How can a small protein grip a surface where greasy side chains lie right beside acidic ones? The site on large ribosomal subunit protein uL23 poses this problem: methionine, leucine and phenylalanine offer nonpolar packing, while the glutamates and aspartates around them are costly to bury without polar partners. Nothing here has been tested at the bench, so all structures and effects on binding are a model's predictions.

The target sequence is MSVKEVIYAPVATEKTMLMTESENKIVFMVHRKATRSDIKKEVEDLYKVKVQSIRVMTTKNGKKAIVKLKEEFSADDLAGRIGLF

The starting minibinder, 69 residues long, is PSPKEIALPEFQARLRRKHASFKARMAKADAKVAAQGGSPEGKRRLHNRRRAHYRYVLSEHDRFKREVL

A model of the two together, with the target as the first chain:
């Protein structure tokens, strides 16, 4: 499959960390060919969470995905599990 | 294990503890501002504390990269 590694790394900036706390969202760099469906499946499978919505954007530095978790899951806790804090 | 393999988990654990302490302090501060009516100035102070914490977290990641990796 062309998308063997869908999620590359979390995007860590002051803005994304505030978004994690205030909006229950975590931002990832993802494979440029990854679809929202690919990203949702990988995030839910890898981290055992449920995704409410995903917004993707292609930037000159690569493709980013803003992943909002369902209310019963904490993006802040997930960020801690993946090493941001 | 290599020095990097030992240092990374310890660094991550330290940041997690600092972040947990920050979250506990902010929960109390959020509740206090809310109990006092949720003034724009009170909310602004809390927002600035959050920004300062995340700048600290980012600077620690940069420092770890420089000094360990």
């Amino acid at each position: 499959m062309s998308v063997k590694e869908v999620i590359y790394a979390p995007v860590a900036t002051e803005k994304t960390m505030l978004m994690t706390e205030s909006e229950n969202k975590i931002v990832f760099m993802v494979h440029r060919k990854a679809t929202r469906s690919d990203i949702k499946k990988e995030v839910e499978d890898l981290y055992k969470v449920k995704v409410q919505s995903i917004r993707v954007m292609t930037t000159k530095n690569g493709k980013k995905a803003i992943v909002k978790l369902k209310e019963e899951f904490s993006a802040d806790d997930l960020a801690g599990r993946i090493g941001l804090f | 294990p290599s020095p990097k393999e030992i240092a990374l988990p310890e660094f991550q654990a330290r940041l997690r503890r600092k972040h947990a302490s920050f979250k506990a302090r902010m929960a109390k501060a959020d509740a206090k501002v809310a109990a006092q009516g949720g003034s724009p100035e009170g909310k602004r102070r809390l927002h600035n504390r959050r920004r300062a914490h995340y700048r600290y977290v980012l600077s620690e990641h940069d420092r770890f990269k420089r000094e360990v990796l």

The binder meets the site with two helices. The first lies against the target's Asp76, Gly80 and Phe85, and the second runs along the target's Ala12 to Glu21. Each step makes replacements in the reference, the best design so far, and is judged against it. Replaced residues always belong to the binder.

The first step combines His19 to Thr, His47 to Trp and Tyr54 to Ile, and gives a far poorer predicted binder. In the reference, His19 on the first helix hydrogen bonds to the target's Asp76. On the second helix, His47 rests on the target's Leu18, and Tyr54 covers Met17, Leu18 and Phe85. Shorter, branched side chains at 19 and 54 may not reach these partners, but the variant cannot be placed reliably, so this remains an inference.

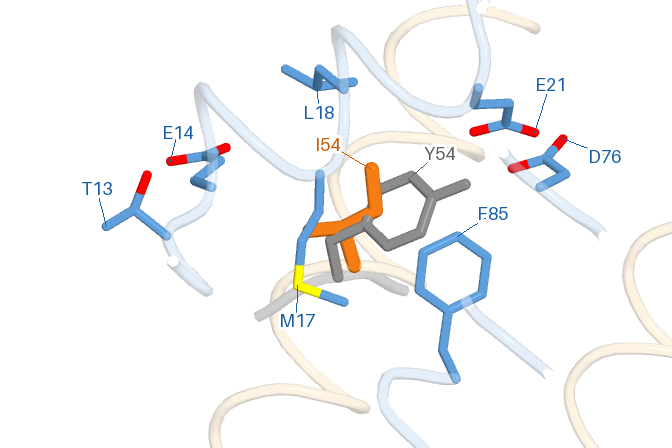
Tyr54 to Ile near the target's Met17, Leu18, Glu21 and Phe85, with the old side chain gray, the new one orange and target residues blue. The close-ups each come from a single predicted structure, whose polar contacts are dashed; the discussion ignores those that don't recur across predictions.

Tyr54 to Phe, together with Glu60 to Arg, comes out ahead in the prediction. Phenylalanine gives up the hydrogen bond to the target's Glu21 but packs against that residue, and still covers Met17, Leu18 and Phe85. The binder's Lys23 gains a salt bridge to Glu21, perhaps making the hydroxyl dispensable. Position 60 has no lasting target contact, though its new charge could suit the acidic site. Both replacements enter the reference.

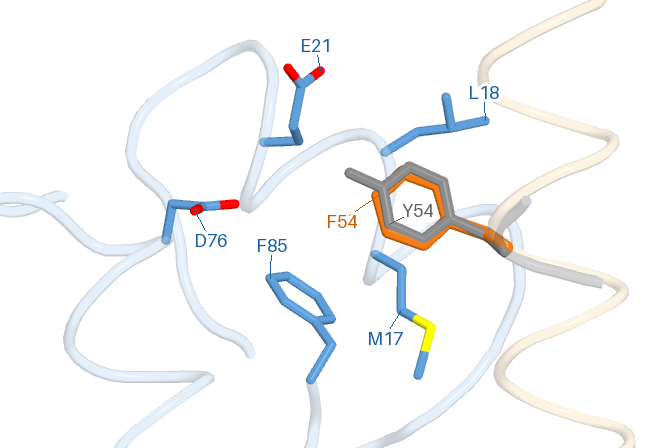
Tyr54 to Phe among the target's Met17, Leu18, Glu21 and Phe85.

Lys23 to Arg, Arg50 to Ser and Phe54 to Met are together predicted to destabilize the complex severely. All three original residues touch the target's Glu21, the basic pair through salt bridges. No dependable pose emerges, but serine cannot supply Arg50's charge, and flexible methionine may substitute poorly for a flat ring.

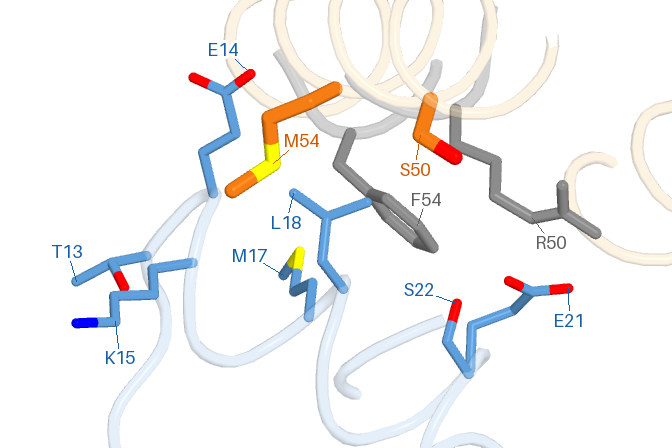
Phe54 to Met and Arg50 to Ser, overlaid on the earlier design's pose, near the target's Met17, Leu18 and Glu21.

Pairing Arg51 to Gln with Phe54 to Tyr is expected to hurt. Arg51, on the second helix, forms a salt bridge with the target's Glu14, whereas neutral glutamine only grazes Glu14 and Leu18. Tyrosine recovers its hydrogen bond to Glu21, which apparently does not make up for the other changes.

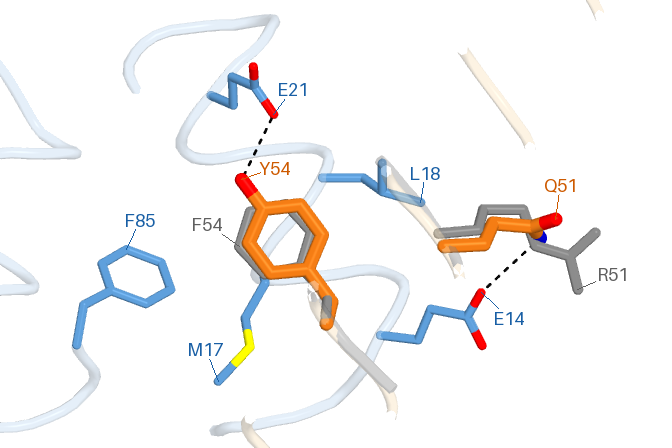
Phe54 to Tyr and Arg51 to Gln beside the target's Glu14, Met17, Leu18 and Glu21.

With Leu15 to Arg and Arg51 to Ile, the design falls far behind in the prediction. Leu15, on the first helix, lies against the target's Phe85, while Arg51 pairs with Glu14. The variant's position is uncertain, but the chemistry looks mismatched at both places, with a charge offered to a nonpolar ring and a hydrocarbon to a carboxylate.

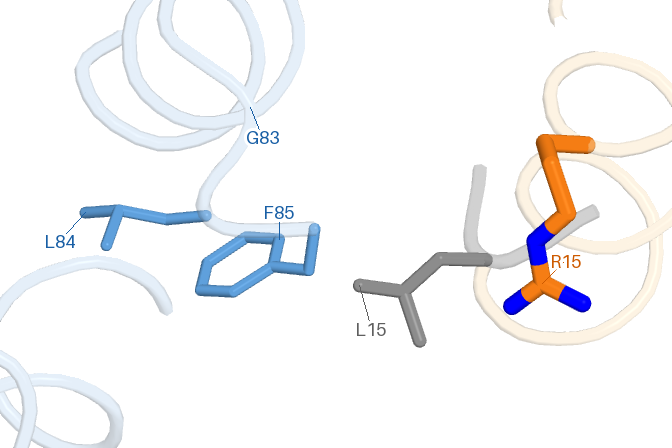
Leu15 to Arg, overlaid on the earlier design's pose, near the target's Gly83, Leu84 and Phe85.

The next step makes Arg16 to Thr, Arg50 to Lys and His61 to Ile, yielding a much poorer predicted binder. In the reference, Arg16 and His61 hydrogen bond to the target's backbone at Gly80 and Leu84, respectively. Threonine is probably too short for this, and isoleucine's side chain cannot hydrogen bond. Lysine keeps the charge facing Glu21, but its effect cannot be separated out, and no trustworthy pose is found.

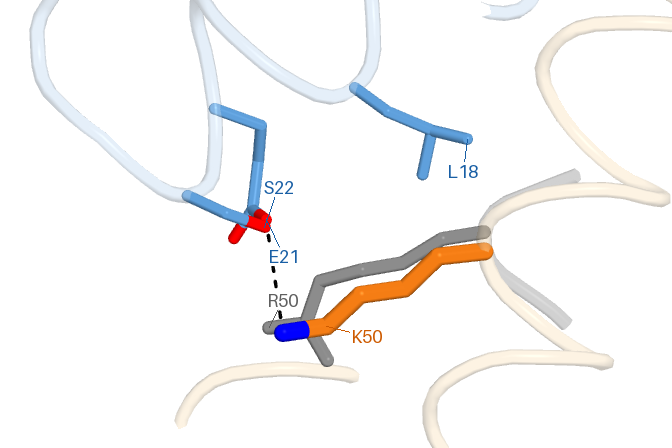
Arg50 to Lys near the target's Leu18, Glu21 and Ser22.

Leu15 to Ala, Arg55 to Ala and Leu58 to Ile are expected to hurt badly in combination. The alanines trim side chains that meet the target's Phe85 and Glu14. Leu58, on the second helix, nestles against the target's Ala12, Thr13, Glu14 and Met17, where isoleucine's earlier branch point might fit awkwardly. These are inferences, since the variant finds no clear docking position.

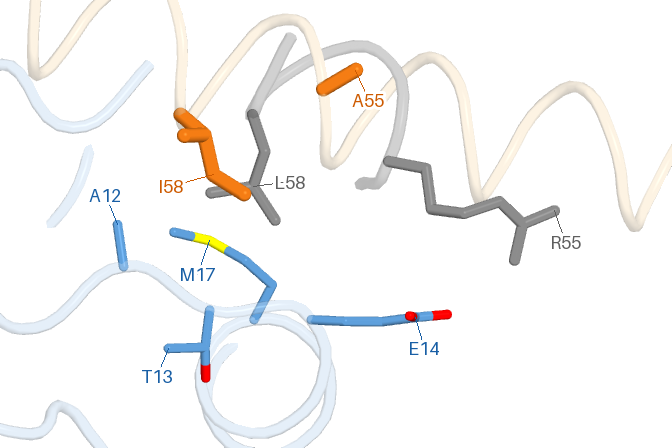
Leu58 to Ile and Arg55 to Ala beside the target's Ala12, Thr13, Glu14 and Met17.

Pro9 to Ala with Gln12 to Lys gives a better predicted binder. Both sit on the first helix. Position 9 stays clear of the target, and lysine packs on the target's Gly83 as glutamine does. The binder's Arg16 picks up contact with the target's Arg81 and now forms a salt bridge with Asp77. Removing a proline may steady the helix, and the added charge may help too. The pair is carried forward.

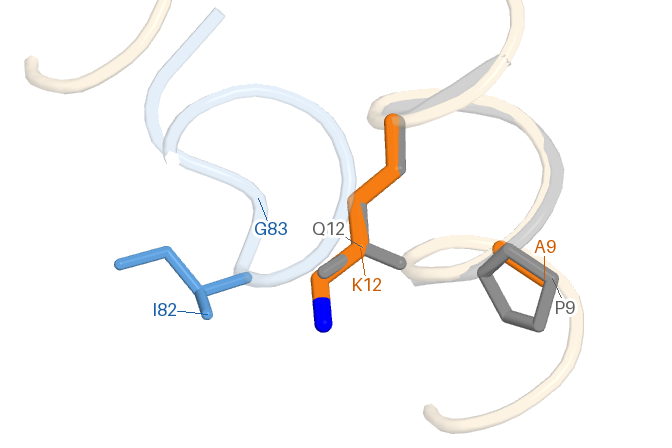
Gln12 to Lys and Pro9 to Ala, with the target's Ile82 and Gly83.

Arg16 to Asp, Lys23 to Arg and Leu58 to His are predicted to destabilize the complex greatly. Aspartate would face the target's Asp77 with a like charge, and histidine brings polarity to leucine's packing site by Met17. Arginine at 23 could in principle still pair with Glu21, but the model offers no credible pose in which to check.

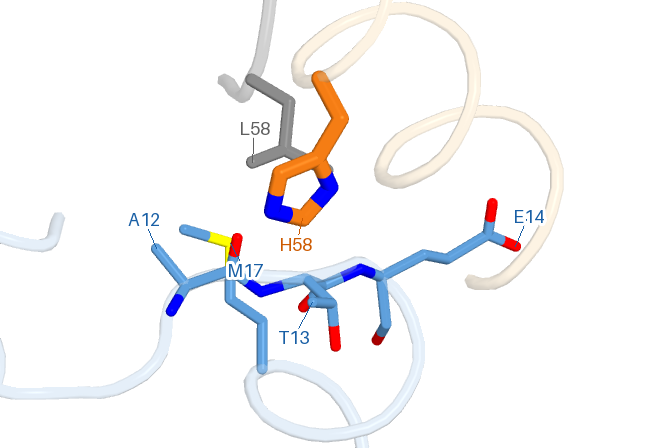
Leu58 to His, overlaid on the earlier design's pose, near the target's Ala12, Thr13, Glu14 and Met17.

Arg14 to Phe, Arg49 to Gln and Tyr56 to Asp together are predicted to stabilize the complex. Position 14 is on the first helix and the others on the second, and none touches the target consistently before or after. The binder's Arg16 even loses its contact with the target's Arg81. The contacts do not explain this result, which may arise within the binder's own fold. This variant becomes the reference.

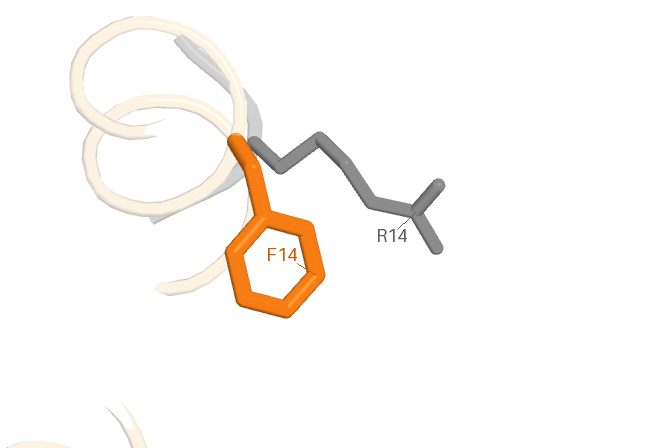
Arg14 to Phe, with no target residue near enough to be drawn.

Combining Arg16 to Ile with Arg50 to Met leaves the design far behind in the prediction. These arginines form salt bridges from different helices, to the target's Asp77 and Glu21 respectively. Nonpolar side chains can pack but cannot pair with an acid, which may be why the binder no longer settles into a definite position.

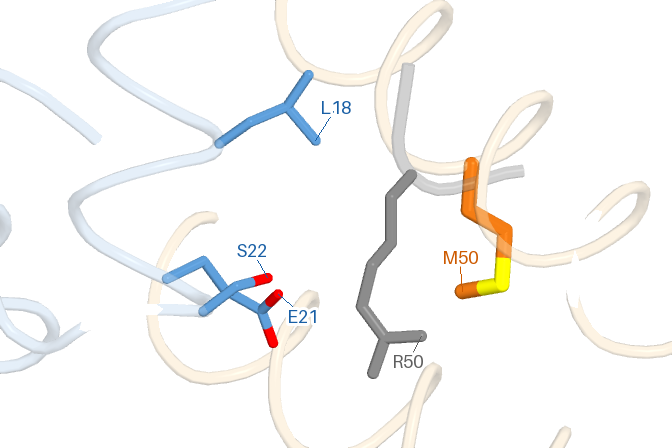
Arg50 to Met, overlaid on the earlier design's pose, near the target's Leu18, Glu21 and Ser22.

A much poorer predicted binder results from Arg16 to Lys, Arg55 to Tyr and His61 to Leu. Tyrosine cannot reproduce Arg55's salt bridge to the target's Glu14, nor leucine the hydrogen bond from His61 to the Leu84 backbone. Lysine preserves the charge near Asp77, though with less reach. With no reliable pose, the loss cannot be assigned to any one change.

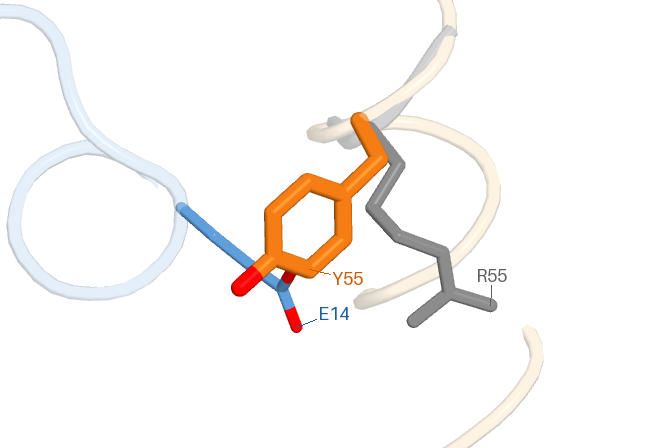
Arg55 to Tyr, overlaid on the earlier design's pose, beside the target's Glu14.

Arg44 to Gln with Phe54 to Tyr comes out behind in the prediction. Position 44, on the second helix, makes no regular target contact with either side chain. Tyrosine again hydrogen bonds to the target's Glu21, but neither it nor the binder's Phe22 now packs on that residue, as Phe54 and Phe22 do in the reference. The hydroxyl may disturb this packing, although the lost charge at 44 could also matter.

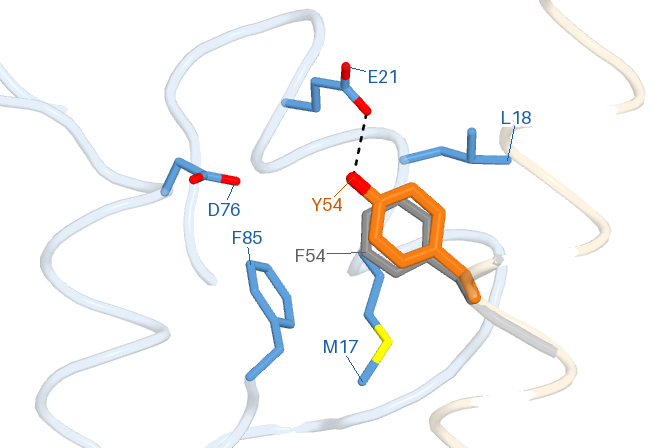
Phe54 to Tyr with the target's Met17, Leu18, Glu21 and Phe85.

Lys12 to Arg plus Leu58 to Phe is expected to hurt. Arginine keeps the contact with the target's Gly83. Phenylalanine, despite its greater size, only brushes Ala12, Thr13, Glu14 and Met17, and the binder's Arg51 stops packing on Glu14. A rigid ring probably follows this surface less well than leucine does.

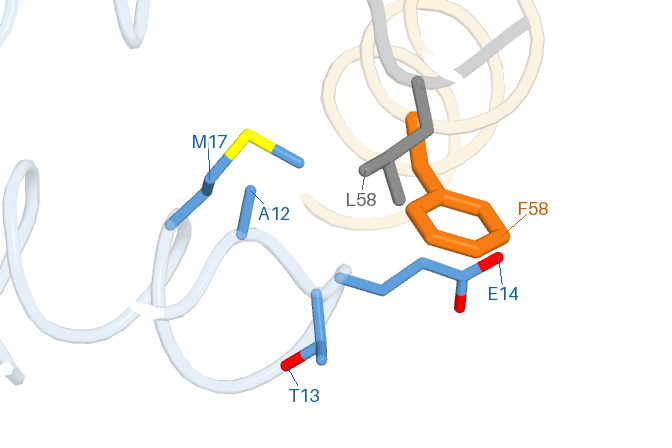
Leu58 to Phe beside the target's Ala12, Thr13, Glu14 and Met17.

Phe54 to Tyr and His61 to Arg make a poorer predicted binder. Arginine hydrogen bonds to the target's backbone at both Gly83 and Leu84, and packs on Leu84. Yet as tyrosine bonds to the target's Glu21, that residue loses its packing with the binder's Phe22 and its salt bridge with Lys23. The hydroxyl may be competing with more useful partners, so added hydrogen bonds need not mean a net gain.

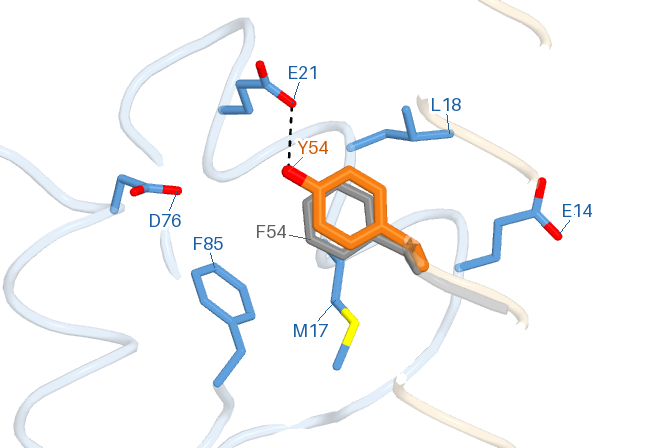
Phe54 to Tyr among the target's Glu14, Met17, Leu18, Glu21 and Phe85.

Leu15 to Ile, Arg51 to Ala and Leu58 to Asp are predicted to destabilize the complex sharply. Isoleucine reshapes the side chain facing the target's Phe85. The other replacements remove a positive charge near the target's Glu14 and put a negative one beside it. Repulsion and lost packing are plausible causes, though the variant's pose is unresolved.

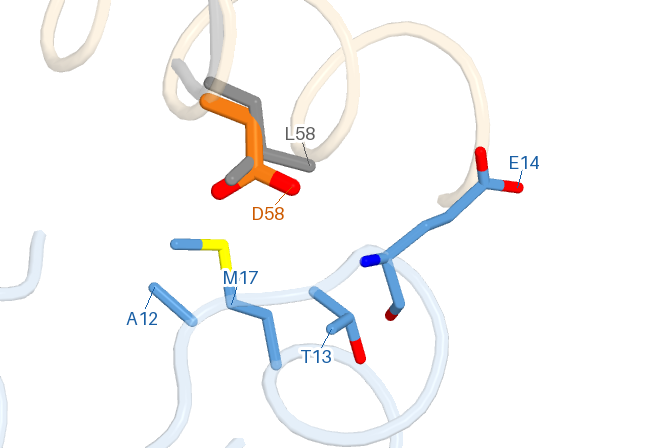
Leu58 to Asp, overlaid on the earlier design's pose, near the target's Ala12, Thr13, Glu14 and Met17.

Arg16 to Phe with Phe54 to Thr comes out far behind in the prediction. A ring at 16 cannot form the salt bridge to the target's Asp77, and small, polar threonine would likely leave Met17, Leu18 and Phe85 poorly covered. The model cannot dock this variant convincingly.

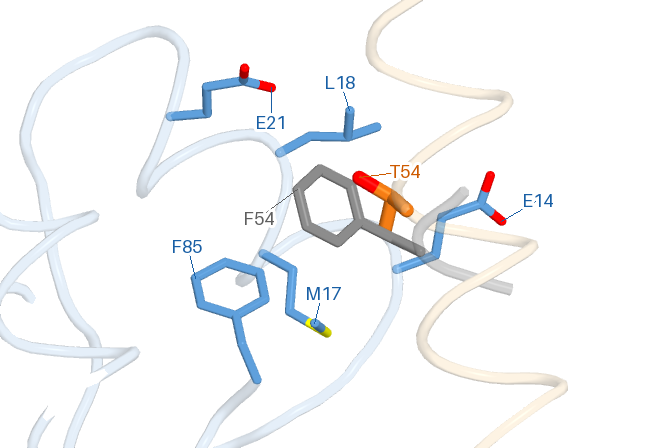
Phe54 to Thr near the target's Met17, Leu18, Glu21 and Phe85.

The best design overall is the standing reference, a far better predicted binder than the start, with a confidently modelled interface. It carries Pro9 to Ala, Gln12 to Lys, Arg14 to Phe, Arg49 to Gln, Tyr54 to Phe, Tyr56 to Asp and Glu60 to Arg.

Its sequence is PSPKEIALAEFKAFLRRKHASFKARMAKADAKVAAQGGSPEGKRRLHNQRRAHFRDVLSRHDRFKREVL

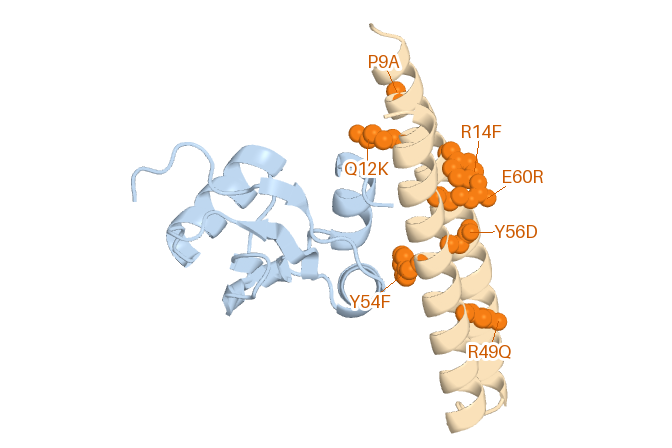
The final complex, with the target pale blue, the binder pale orange and side chains that differ from the start as orange spheres.

For this target, the predictions favor a nonpolar center bordered by positive charge. The center is the binder's Phe54 over the target's Met17, Leu18 and Phe85, supported by Leu15 on Phe85, Val57 on Met17 and Leu58 against Ala12, Thr13, Glu14 and Met17. Around it, long basic side chains answer the target's acids: Arg16 meets Asp77, Lys23 and Arg50 meet Glu21, and Arg51 and Arg55 meet Glu14. His19 and His61 supply hydrogen bonds to the target's Asp76 and Leu84 backbone, while Lys12 packs on Gly83 and Phe22 on Glu21.

The predictions argue against removing those charges, against a hydroxyl or a nonaromatic side chain at 54, and against trading the leucines at 15 and 58 for charged or differently shaped residues. Because replacements always come in groups, these preferences are inferred from patterns across steps. The favored steps keep the charged border and an aromatic ring at 54, and make most of their changes at positions that do not steadily touch the target.